The surface that this antibody Fv covers on its target, a ribonuclease P protein component from Candidatus Wildermuthbacteria, takes in the N-terminal segment, one face of a helix, and a loop leading into a strand. It offers both hydrophobic side chains and several charges. Nothing here is measured: the structures and all changes in binding are computed.

Target: MLPKAYRLSRETDFRAVLKEHKGFREDGLFLKAKKKSGHSLRFGIVVGKNVSLRATKRNRFRRVVSEALQKKLLEIKEGYDAVLIALPKAELKSLAEAEAVLEKLLRKASLLKHNP

Starting design: VH: QVQLTESGPGLVAPSQSLSITCTVSGFSLEDDFIHWVRQPPGKGLEWLVVIEADGETYYNSALKSRLSISKDNSKSQVFLKMNSLQTDDTAMYYCARGRIMEYWGQGTTLTVSS VL: DIELTQSPATLSVTPGDSVSLSCRASQSVGIFFHWYQQKSHESPRLLIKYASRRDSGIPSRFSGSGSGTDFTLSINSVETEDFGMYFCQQVYDYPYTFGGGTKLEIK

Here is the predicted structure of the unmutated complex.
């Protein structure tokens, strides 16, 4: 799980991010981000039934993505609310795969600090 | 330059209420987290409460019924209100800035004594 | 609440000795873990953030390691200004909690 101070939990904040027009895709993940002021950085992770009908598989997917994200938090630009969305039938078989996908995705979105 | 300065009444009688103020400079309260922490004499540190950049608040559950936090962004001030003071509330009170509490004030002493 | 257990409670050393302080969390906190130094009559000073990153201005003789539940603060060649209290803190979940402290004192 992400640390509490990095979690996007309020439905209104989720909806505000999802209303952003621009999104970024890499393999099985889609990212939307909304610029905020200050030093806040919060993430939501959405894994729908179109990924798996089994709750245990959806929860494992969330954990793997969350763990990969935690490893990157210090490298990510502050001042954003972001939502990561699992695409239909997405599969991440390892933490290492999730880290690689997430790195590319964050780079496409220009969310990594200047010097990785 | 980031600075945090705590101020309060110093000495208060039991059962009373008080407010301790954290005055900040070098950043905007709209942009960051402010925490309150206390340390009784000769003892460890106890986290009390946070007000997040967006105004959301989270309290130490053991003290939640007696505490409230608020801020005035235009005055760069954060207020810790405490009710029903007891002698074991005697402590140094600190405010600290940031998600990881990187910047601490110097603290202000509260003594609760009859 | 996530409990942090520091050991030992007291470490008596001679300047020049190298030491390690331990802190164990009751559940995983990942790397969301800090070390503080506190000298008499002063506010806590952040030493190590995110388990292993020295804060600005902290001498290189201080280092941190660990993740999850087991964390270590190491001081290579203790100097006289290093004597005082050391506290660990988790910043994974509210309430943020602190360890009980380790006193580093001159032998």
């Amino acid at each position: 799980m992400l640390p509490k101070a990095y979690r996007l939990s309020r439905e209104t904040d989720f909806r505000a991010v999802l209303k952003e027009h621009k999104g970024f895709r890499e393999d099985g993940l889609f990212l939307k981000a909304k610029k905020k002021s200050g030093h806040s950085l919060r993430f939501g992770i959405v894994v729908g039934k179109n990924v798996s009908l089994r709750a245990t598989k959806r929860n494992r997917f969330r954990r793997v993505v969350s763990e990969a994200l935690q490893k990157k938090l210090l490298e990510i630009k502050e001042g954003y609310d972001a939502v990561l969305i699992a695409l239909p039938k997405a599969e991440l078989k390892s933490l290492a795969e999730a880290e690689a996908v997430l790195e590319k995705l964050l780079r496409k979105a220009s969310l990594l600090k200047h010097n990785p | 330059q980031v600075q945090l300065t705590e101020s309060g009444p110093g000495l208060v009688a039991p059962s009373q209420s008080l407010s301790i103020t954290c005055t900040v400079s070098g950043f905007s309260l709209e942009d960051d987290f402010i925490h309150w922490v206390r340390q009784p004499p000769g003892k460890g540190l106890e986290w009390l409460v946070v007000i997040e950049a967006d105004g959301e608040t989270y309290y130490n559950s053991a003290l939640k019924s007696r505490l409230s936090i608020s801020k005035d962004n235009s005055k760069s001030q954060v207020f810790l209100k405490m009710n029903s003071l007891q002698t074991d509330d005697t402590a140094m009170y600190y405010c600290a800035r940031g998600r990881i509490m990187e910047y601490w004030g110097q603290g202000t002493t509260l003594t609760v004594s009859s | 609440d996530i409990e942090l257990t520091q050991s030992p409670a007291t470490l008596s050393v001679t300047p020049g000795d190298s030491v390690s302080l331990s802190c164990r969390a009751s559940q995983s906190v990942g790397i969301f873990f800090h070390w503080y130094q506190q000298k008499s009559h002063e506010s806590p000073r952040l030493l190590i953030k995110y388990a292993s990153r020295r804060d600005s201005g902290i001498p290189s003789r201080f280092s941190g390691s660990g993740s999850g539940t087991d964390f270590t603060l190491s001081i290579n060649s203790v100097e006289t200004e290093d004597f005082g209290m050391y506290f660990c803190q988790q910043v994974y979940d509210y309430p943020y909690t602190f360890g009980g402290g380790t006193k580093l004192e001159i032998k």

Numbering is sequential along each chain. The light-chain loops lie over target Met1 to Tyr6 and the helix bearing Gln70, Leu73 and Leu74. The heavy-chain loops meet target Gly38 and His39 and the charged Arg10, Asp13 and Arg42, while heavy-chain Arg99 reaches target Tyr6. The starting design is the first running best, and each design is built on and compared with the running best.

Light-chain Tyr94Gln replaces a CDR-L3 ring that rests against target Lys4. Predicted binding is essentially unchanged, and the substitution is not kept. Gln94 has no lasting contact with the target, heavy-chain Phe33 moves from target Ala5 to His39 and Ser40, and heavy-chain Asp54 loses its salt bridge to target Arg42. The tyrosine may contribute little overall, or these shifts may cancel out.

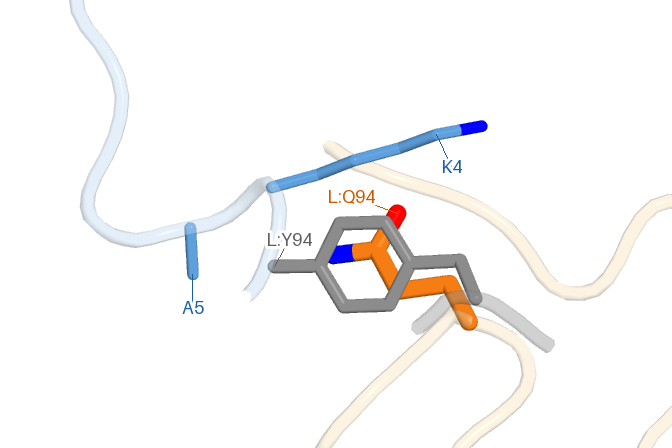
Light-chain Tyr94Gln near target Lys4 and Ala5, with the old side chain in gray, the new one in orange and target residues in blue. Dashes in these pictures mark polar contacts in a single prediction; the text goes by what most predictions agree on, which may be fewer bonds.

In CDR-H1, heavy-chain Phe33His alters a residue that leans on target Ala5. This design ranks worse and is set aside. His33 holds no consistent contact, probably because a smaller, more polar ring is a poorer partner for an alanine methyl group.

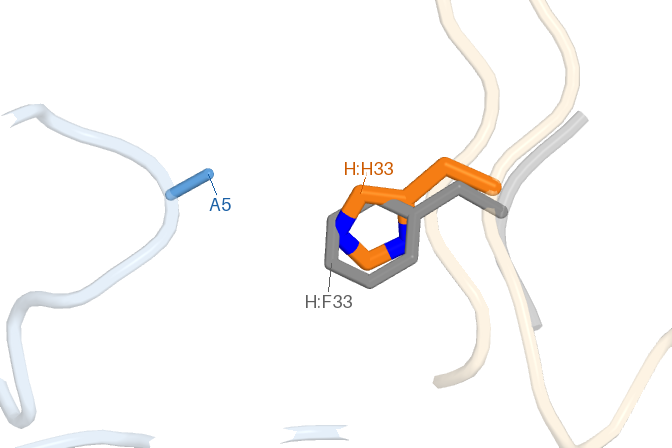
Heavy-chain Phe33His beside target Ala5.

Heavy-chain Asp31Phe, in the same loop, changes a residue that touches target Gly38 and forms a backbone-to-backbone hydrogen bond with His39. The design is expected to be a weaker binder and is dropped. Its modelled position on the target is too uncertain for contacts to be read. A bulky, rigid ring may fit poorly where the two backbones meet, but that is conjecture.

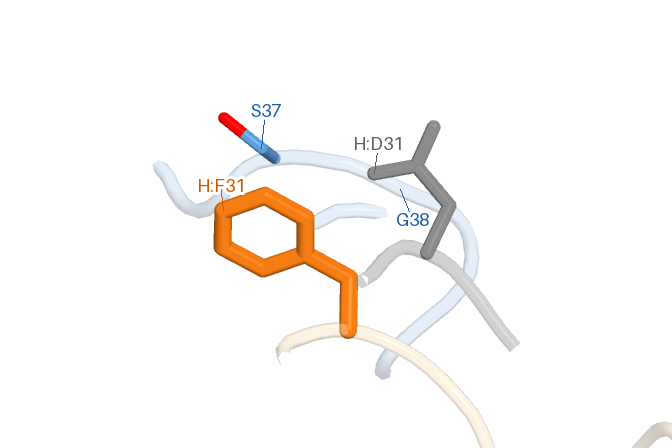
Heavy-chain Asp31Phe with target Ser37 and Gly38.

Light-chain Asp93Tyr puts an aromatic ring at a CDR-L3 position that only grazes target Lys4. Predicted binding is greatly reduced, so Asp93 stays. Again the complex cannot be modelled reliably, and so small an original contact does not explain the loss. The aspartate might support the shape of its loop or complement the positive charge of the target nearby.

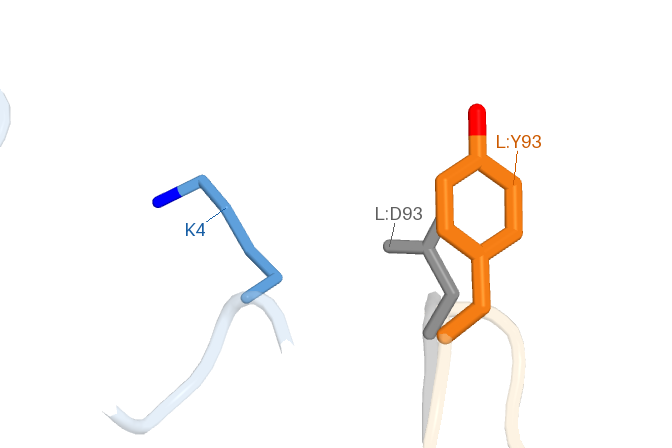
Light-chain Asp93Tyr next to target Lys4.

Light-chain Phe32Trp enlarges a CDR-L1 ring that sits among target Pro3, Tyr6, Gln70 and Leu73. The substitution is predicted to stabilize the complex greatly, and this design becomes the running best. Trp32 still meets Pro3, Tyr6 and Leu73, extends to Leu74, and hydrogen-bonds to Gln70. The indole probably suits this site between the N-terminal segment and the helix in two ways: it covers more hydrophobic surface, and its NH offers a donor that phenylalanine lacks.

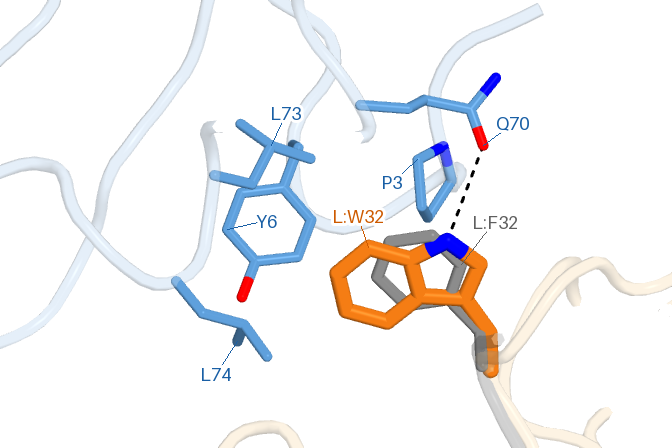
Light-chain Phe32Trp among target Pro3, Tyr6, Gln70, Leu73 and Leu74.

The next design combines heavy-chain Glu56Arg/light-chain Tyr92Trp. Glu56, in CDR-H2, lies against target Arg10 and forms a salt bridge with it. Tyr92, in CDR-L3, touches target Met1 and Pro3 and hydrogen-bonds to the Met1 backbone, while its own backbone bonds to that of Lys4. Predicted binding is improved, and both substitutions enter the running best.

Arg56 forms a salt bridge with target Asp13 and still touches Arg10, although its charge now sits close to the like charges of Arg10 and Arg42. Heavy-chain Asp54 is no longer near the like-charged Asp13. Trp92 gives up the hydrogen bond to Met1 but keeps the one to Lys4, and spreads across Met1, Leu2, Pro3 and Gln70. Broader nonpolar contact, the new charge pairing or both could account for the gain.

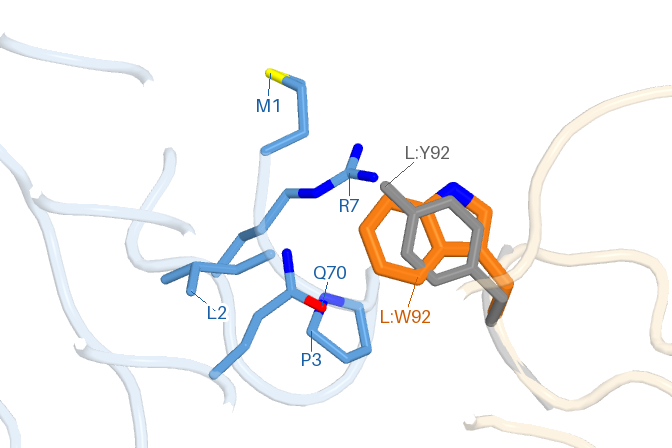
Light-chain Tyr92Trp with target Met1, Leu2, Pro3, Arg7 and Gln70.

Light-chain Trp32Phe/Trp92Tyr restores the starting residues at two positions that together cover the target's N-terminus and adjoining helix, leaving heavy-chain Arg56 in place. The design ranks far worse, and the running best keeps its tryptophans. Phe32 loses target Leu74 and the hydrogen bond to Gln70. Tyr92 regains its bond to the Met1 backbone but no longer reaches Leu2 or Gln70, and heavy-chain Asp31 picks up a hydrogen bond to target Ser37. These polar gains apparently cannot replace the large rings, though the share belonging to Trp92 remains unknown.

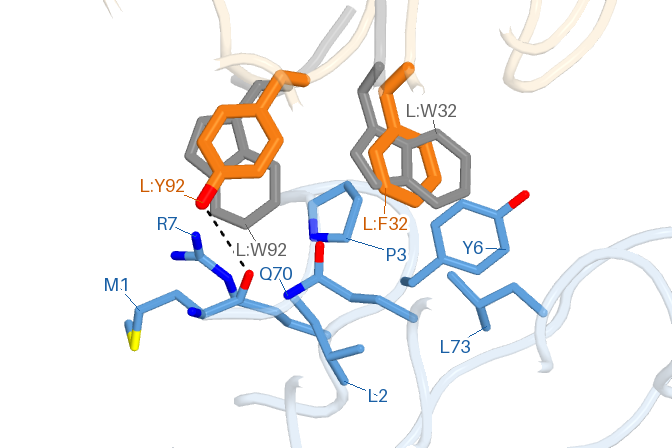
Light-chain Trp32Phe/Trp92Tyr with target Met1, Leu2, Pro3, Tyr6, Arg7, Gln70 and Leu73.

Heavy-chain Asp31Lys reverses the charge of the residue that adjoins target Gly38 and pairs with the His39 backbone. The design ranks about level with the running best and is not adopted. Lys31 preserves both contacts, which suggests that charge matters little here. Elsewhere, heavy-chain Phe33 trades target Ala5 for Ser40, and heavy-chain Glu52 gains a salt bridge to target Arg42.

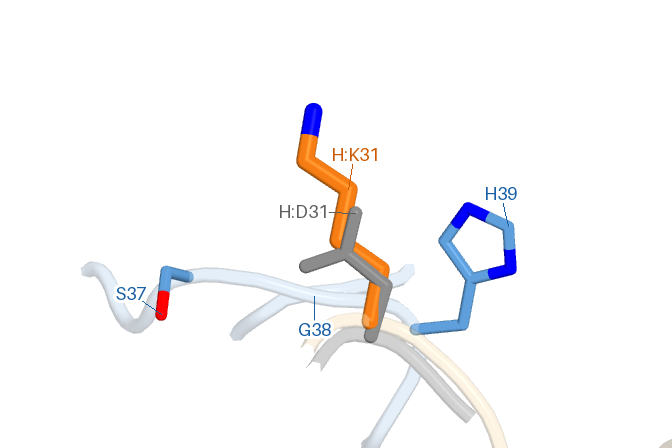
Heavy-chain Asp31Lys alongside target Ser37, Gly38 and His39.

Heavy-chain Asp31Glu keeps the negative charge beside target Gly38 and His39 but lengthens the side chain. Predicted binding is unchanged, and Asp31 remains. Glu31 makes the same contacts, as expected when the hydrogen bond comes from the main chain.

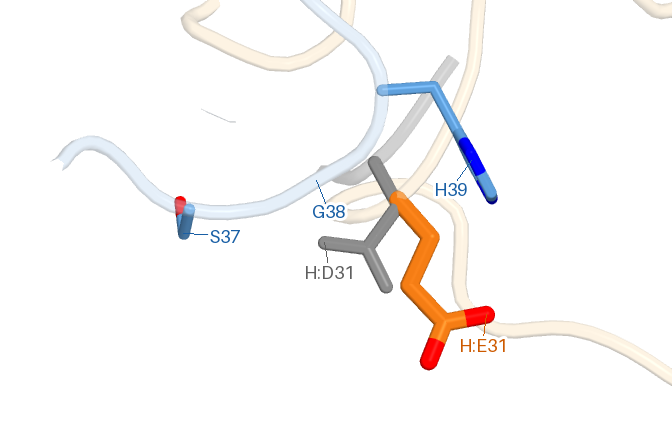
Heavy-chain Asp31Glu by the target loop of Ser37, Gly38 and His39.

With heavy-chain Asp31Leu, the same neighbor of target Gly38 and His39 becomes hydrophobic. The design is expected to be neither a stronger nor a weaker binder and is not carried forward. Leu31 retains the original contacts and adds target Ser37, while heavy-chain Glu52 pairs with target Arg42 and heavy-chain Phe33 leaves target Ala5. A serine and a glycine probably offer leucine little nonpolar surface to bury.

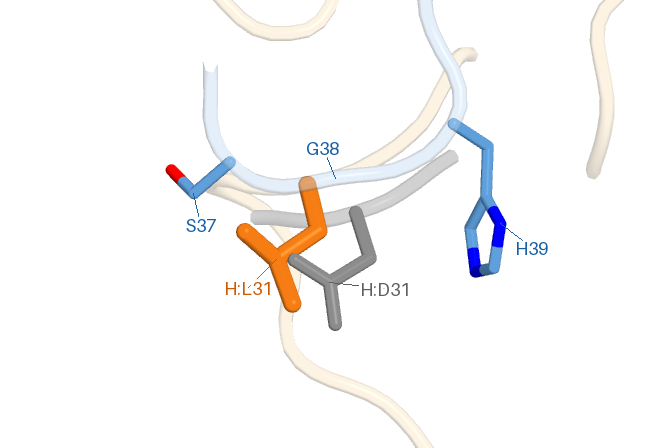
Heavy-chain Asp31Leu facing target Ser37, Gly38 and His39.

Light-chain Tyr94Phe removes the hydroxyl from the ring that lies against target Lys4. The design is expected to be a stronger binder and takes over as the running best. Phe94 contacts both Lys4 and Ala5. Around it, heavy-chain Phe33 shifts from target Ala5 to His39 and Ser40, heavy-chain Tyr58 and Arg99 lose touch with target Lys4 and Ala5 respectively, and heavy-chain Glu52 forms a salt bridge with target Arg42. Since tyrosine and glutamine rank alike here, the site may prefer a wholly nonpolar group against the alanine and the lysine's carbon chain. The surrounding rearrangement could also contribute.

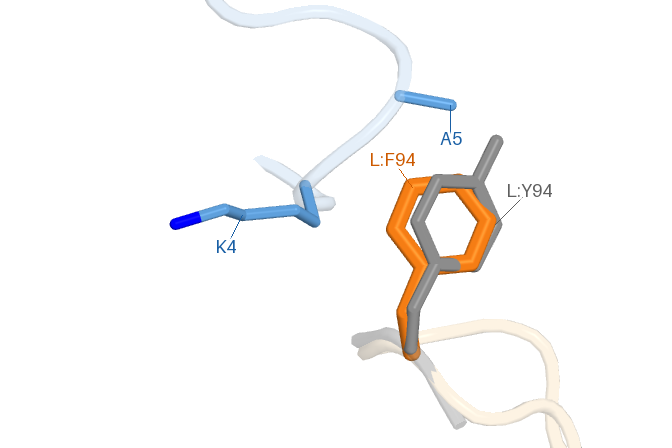
Light-chain Tyr94Phe against target Lys4 and Ala5.

Heavy-chain Asp31Lys is now tried on this running best, where the aspartate still meets target Gly38 and the His39 backbone. Predicted binding again stays about the same, and the lysine is not kept. Both contacts persist, consistent with a position indifferent to charge.

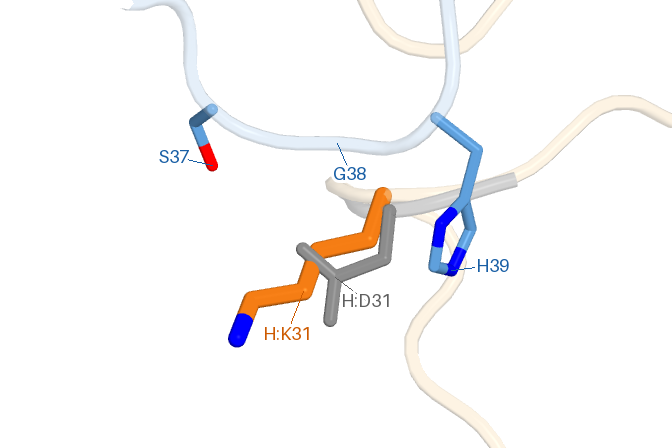
Heavy-chain Asp31Lys shown with target Ser37, Gly38 and His39.

Heavy-chain Asp31Ser shortens the side chain next to target Gly38 and His39. It is predicted neither to stabilize nor to destabilize the complex, so the running best stands. Ser31 loses Gly38 but holds the backbone bond to His39, and heavy-chain Arg99 gains a hydrogen bond to target Tyr6. The side-chain contact at position 31 appears dispensable.

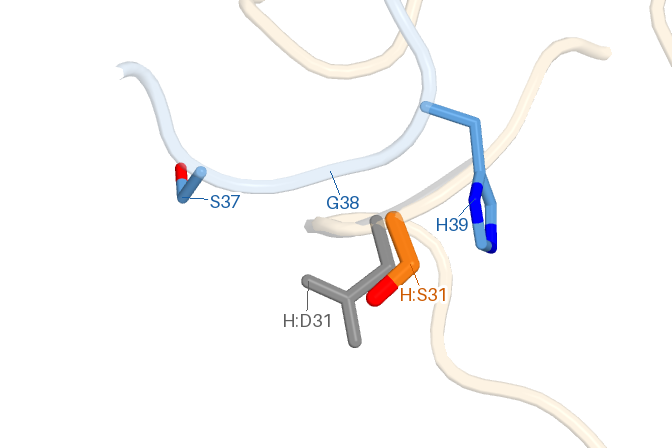
Heavy-chain Asp31Ser near target Ser37, Gly38 and His39.

Light-chain Tyr50Gly strips away a CDR-L2 side chain that covers target Leu74. Predicted binding is sharply reduced, and Tyr50 is retained. Gly50 scarcely reaches Leu74. Across the interface, heavy-chain Phe33 loses target His39 and Ser40, heavy-chain Asp54 switches from target Arg42 to Arg10, and heavy-chain Arg97 and Arg99 gain contacts with target His39 and Ala5 respectively. Uncovering the leucine is the likely cost, and glycine may also loosen the loop.

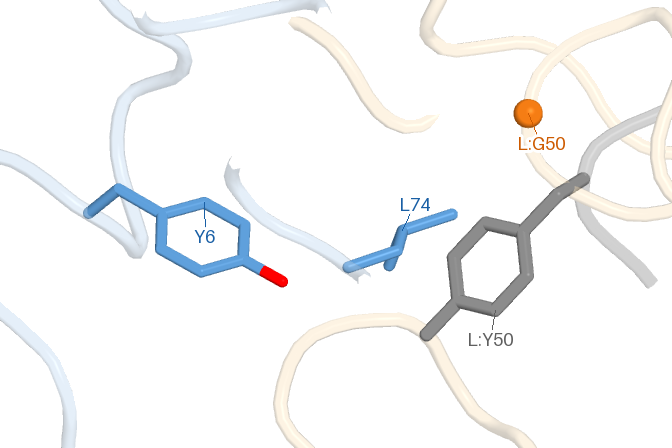
Light-chain Tyr50Gly with target Tyr6 and Leu74.

Light-chain Ile31Phe changes a CDR-L1 residue that just brushes target Leu74. The design ranks much like the running best and is left aside. Phe31 finds no persistent contact, although heavy-chain Arg99 gains a hydrogen bond to target Tyr6. This position probably lies too far toward the rim for a larger ring to help.

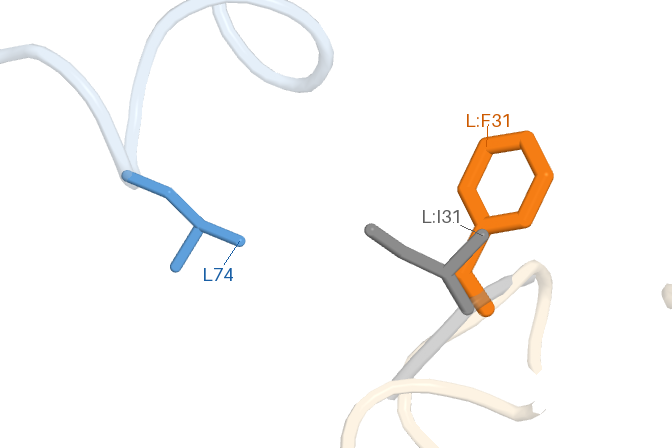
Light-chain Ile31Phe near target Leu74.

Heavy-chain Glu30Ala trims a CDR-H1 residue in marginal contact with target Ser37 and Gly38. Predicted binding is effectively unchanged, so Glu30 stays. Ala30 only skims Ser37, and the glutamate seems to have little role at the interface.

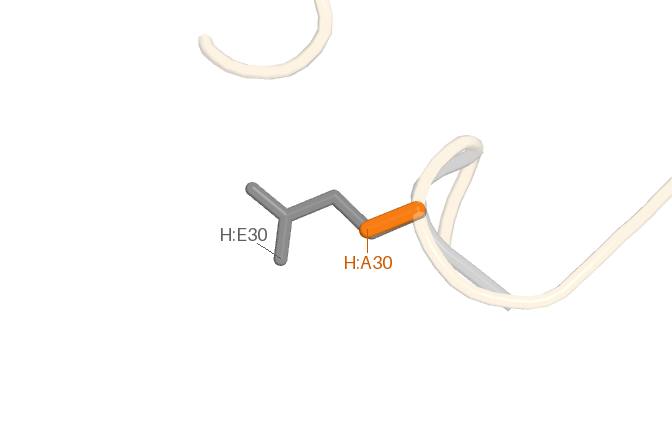
Heavy-chain Glu30Ala, with no target residue close enough to be drawn.

The best design overall carries heavy-chain Glu56Arg and light-chain Phe32Trp/Tyr92Trp/Tyr94Phe. It ranks far better than the starting design, and its interface is modelled with confidence.

Final design: VH: QVQLTESGPGLVAPSQSLSITCTVSGFSLEDDFIHWVRQPPGKGLEWLVVIEADGRTYYNSALKSRLSISKDNSKSQVFLKMNSLQTDDTAMYYCARGRIMEYWGQGTTLTVSS VL: DIELTQSPATLSVTPGDSVSLSCRASQSVGIWFHWYQQKSHESPRLLIKYASRRDSGIPSRFSGSGSGTDFTLSINSVETEDFGMYFCQQVWDFPYTFGGGTKLEIK

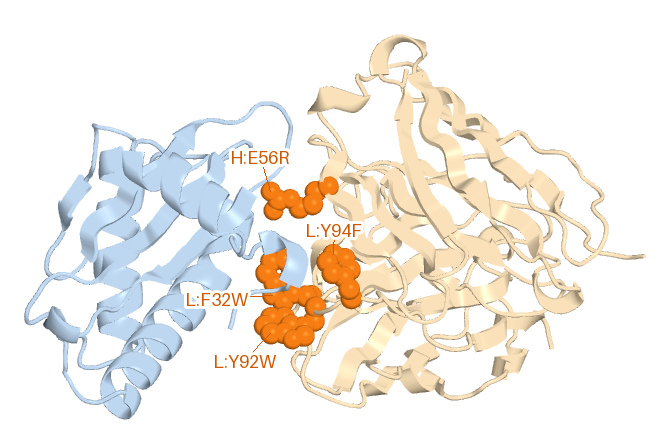
The whole final complex, with the target in pale blue, the binder in pale orange and the side chains that differ from the start as orange spheres.

Against this target, the predictions favor light-chain aromatic rings over the N-terminal segment and the neighboring helix. The clearest case is tryptophan at light-chain 32, spanning target Pro3, Tyr6, Leu73 and Leu74 and hydrogen-bonding to Gln70. They also favor keeping light-chain Tyr50 over target Leu74 and placing a nonpolar ring at light-chain 94 against target Lys4 and Ala5. Light-chain Trp92, over target Met1 to Pro3, and heavy-chain Arg56, paired with target Asp13, are supported as a combination only.

On the heavy-chain side, the predictions prefer phenylalanine to histidine at position 33, while position 31 bonds to target His39 through its backbone and accepts acidic, basic, small polar or aliphatic side chains. Heavy-chain Glu52 and Asp54 pair with target Arg42, and heavy-chain Arg99 meets target Tyr6 and His39, but none of these is tested by substitution. The changes tried at heavy-chain 30 and light-chain 31 bring no predicted gain. The predictions argue against shrinking both light-chain tryptophans, removing the light-chain Tyr50 side chain, or adding an aromatic ring at heavy-chain 31 or light-chain 93, though the structural reason for those last two is uncertain.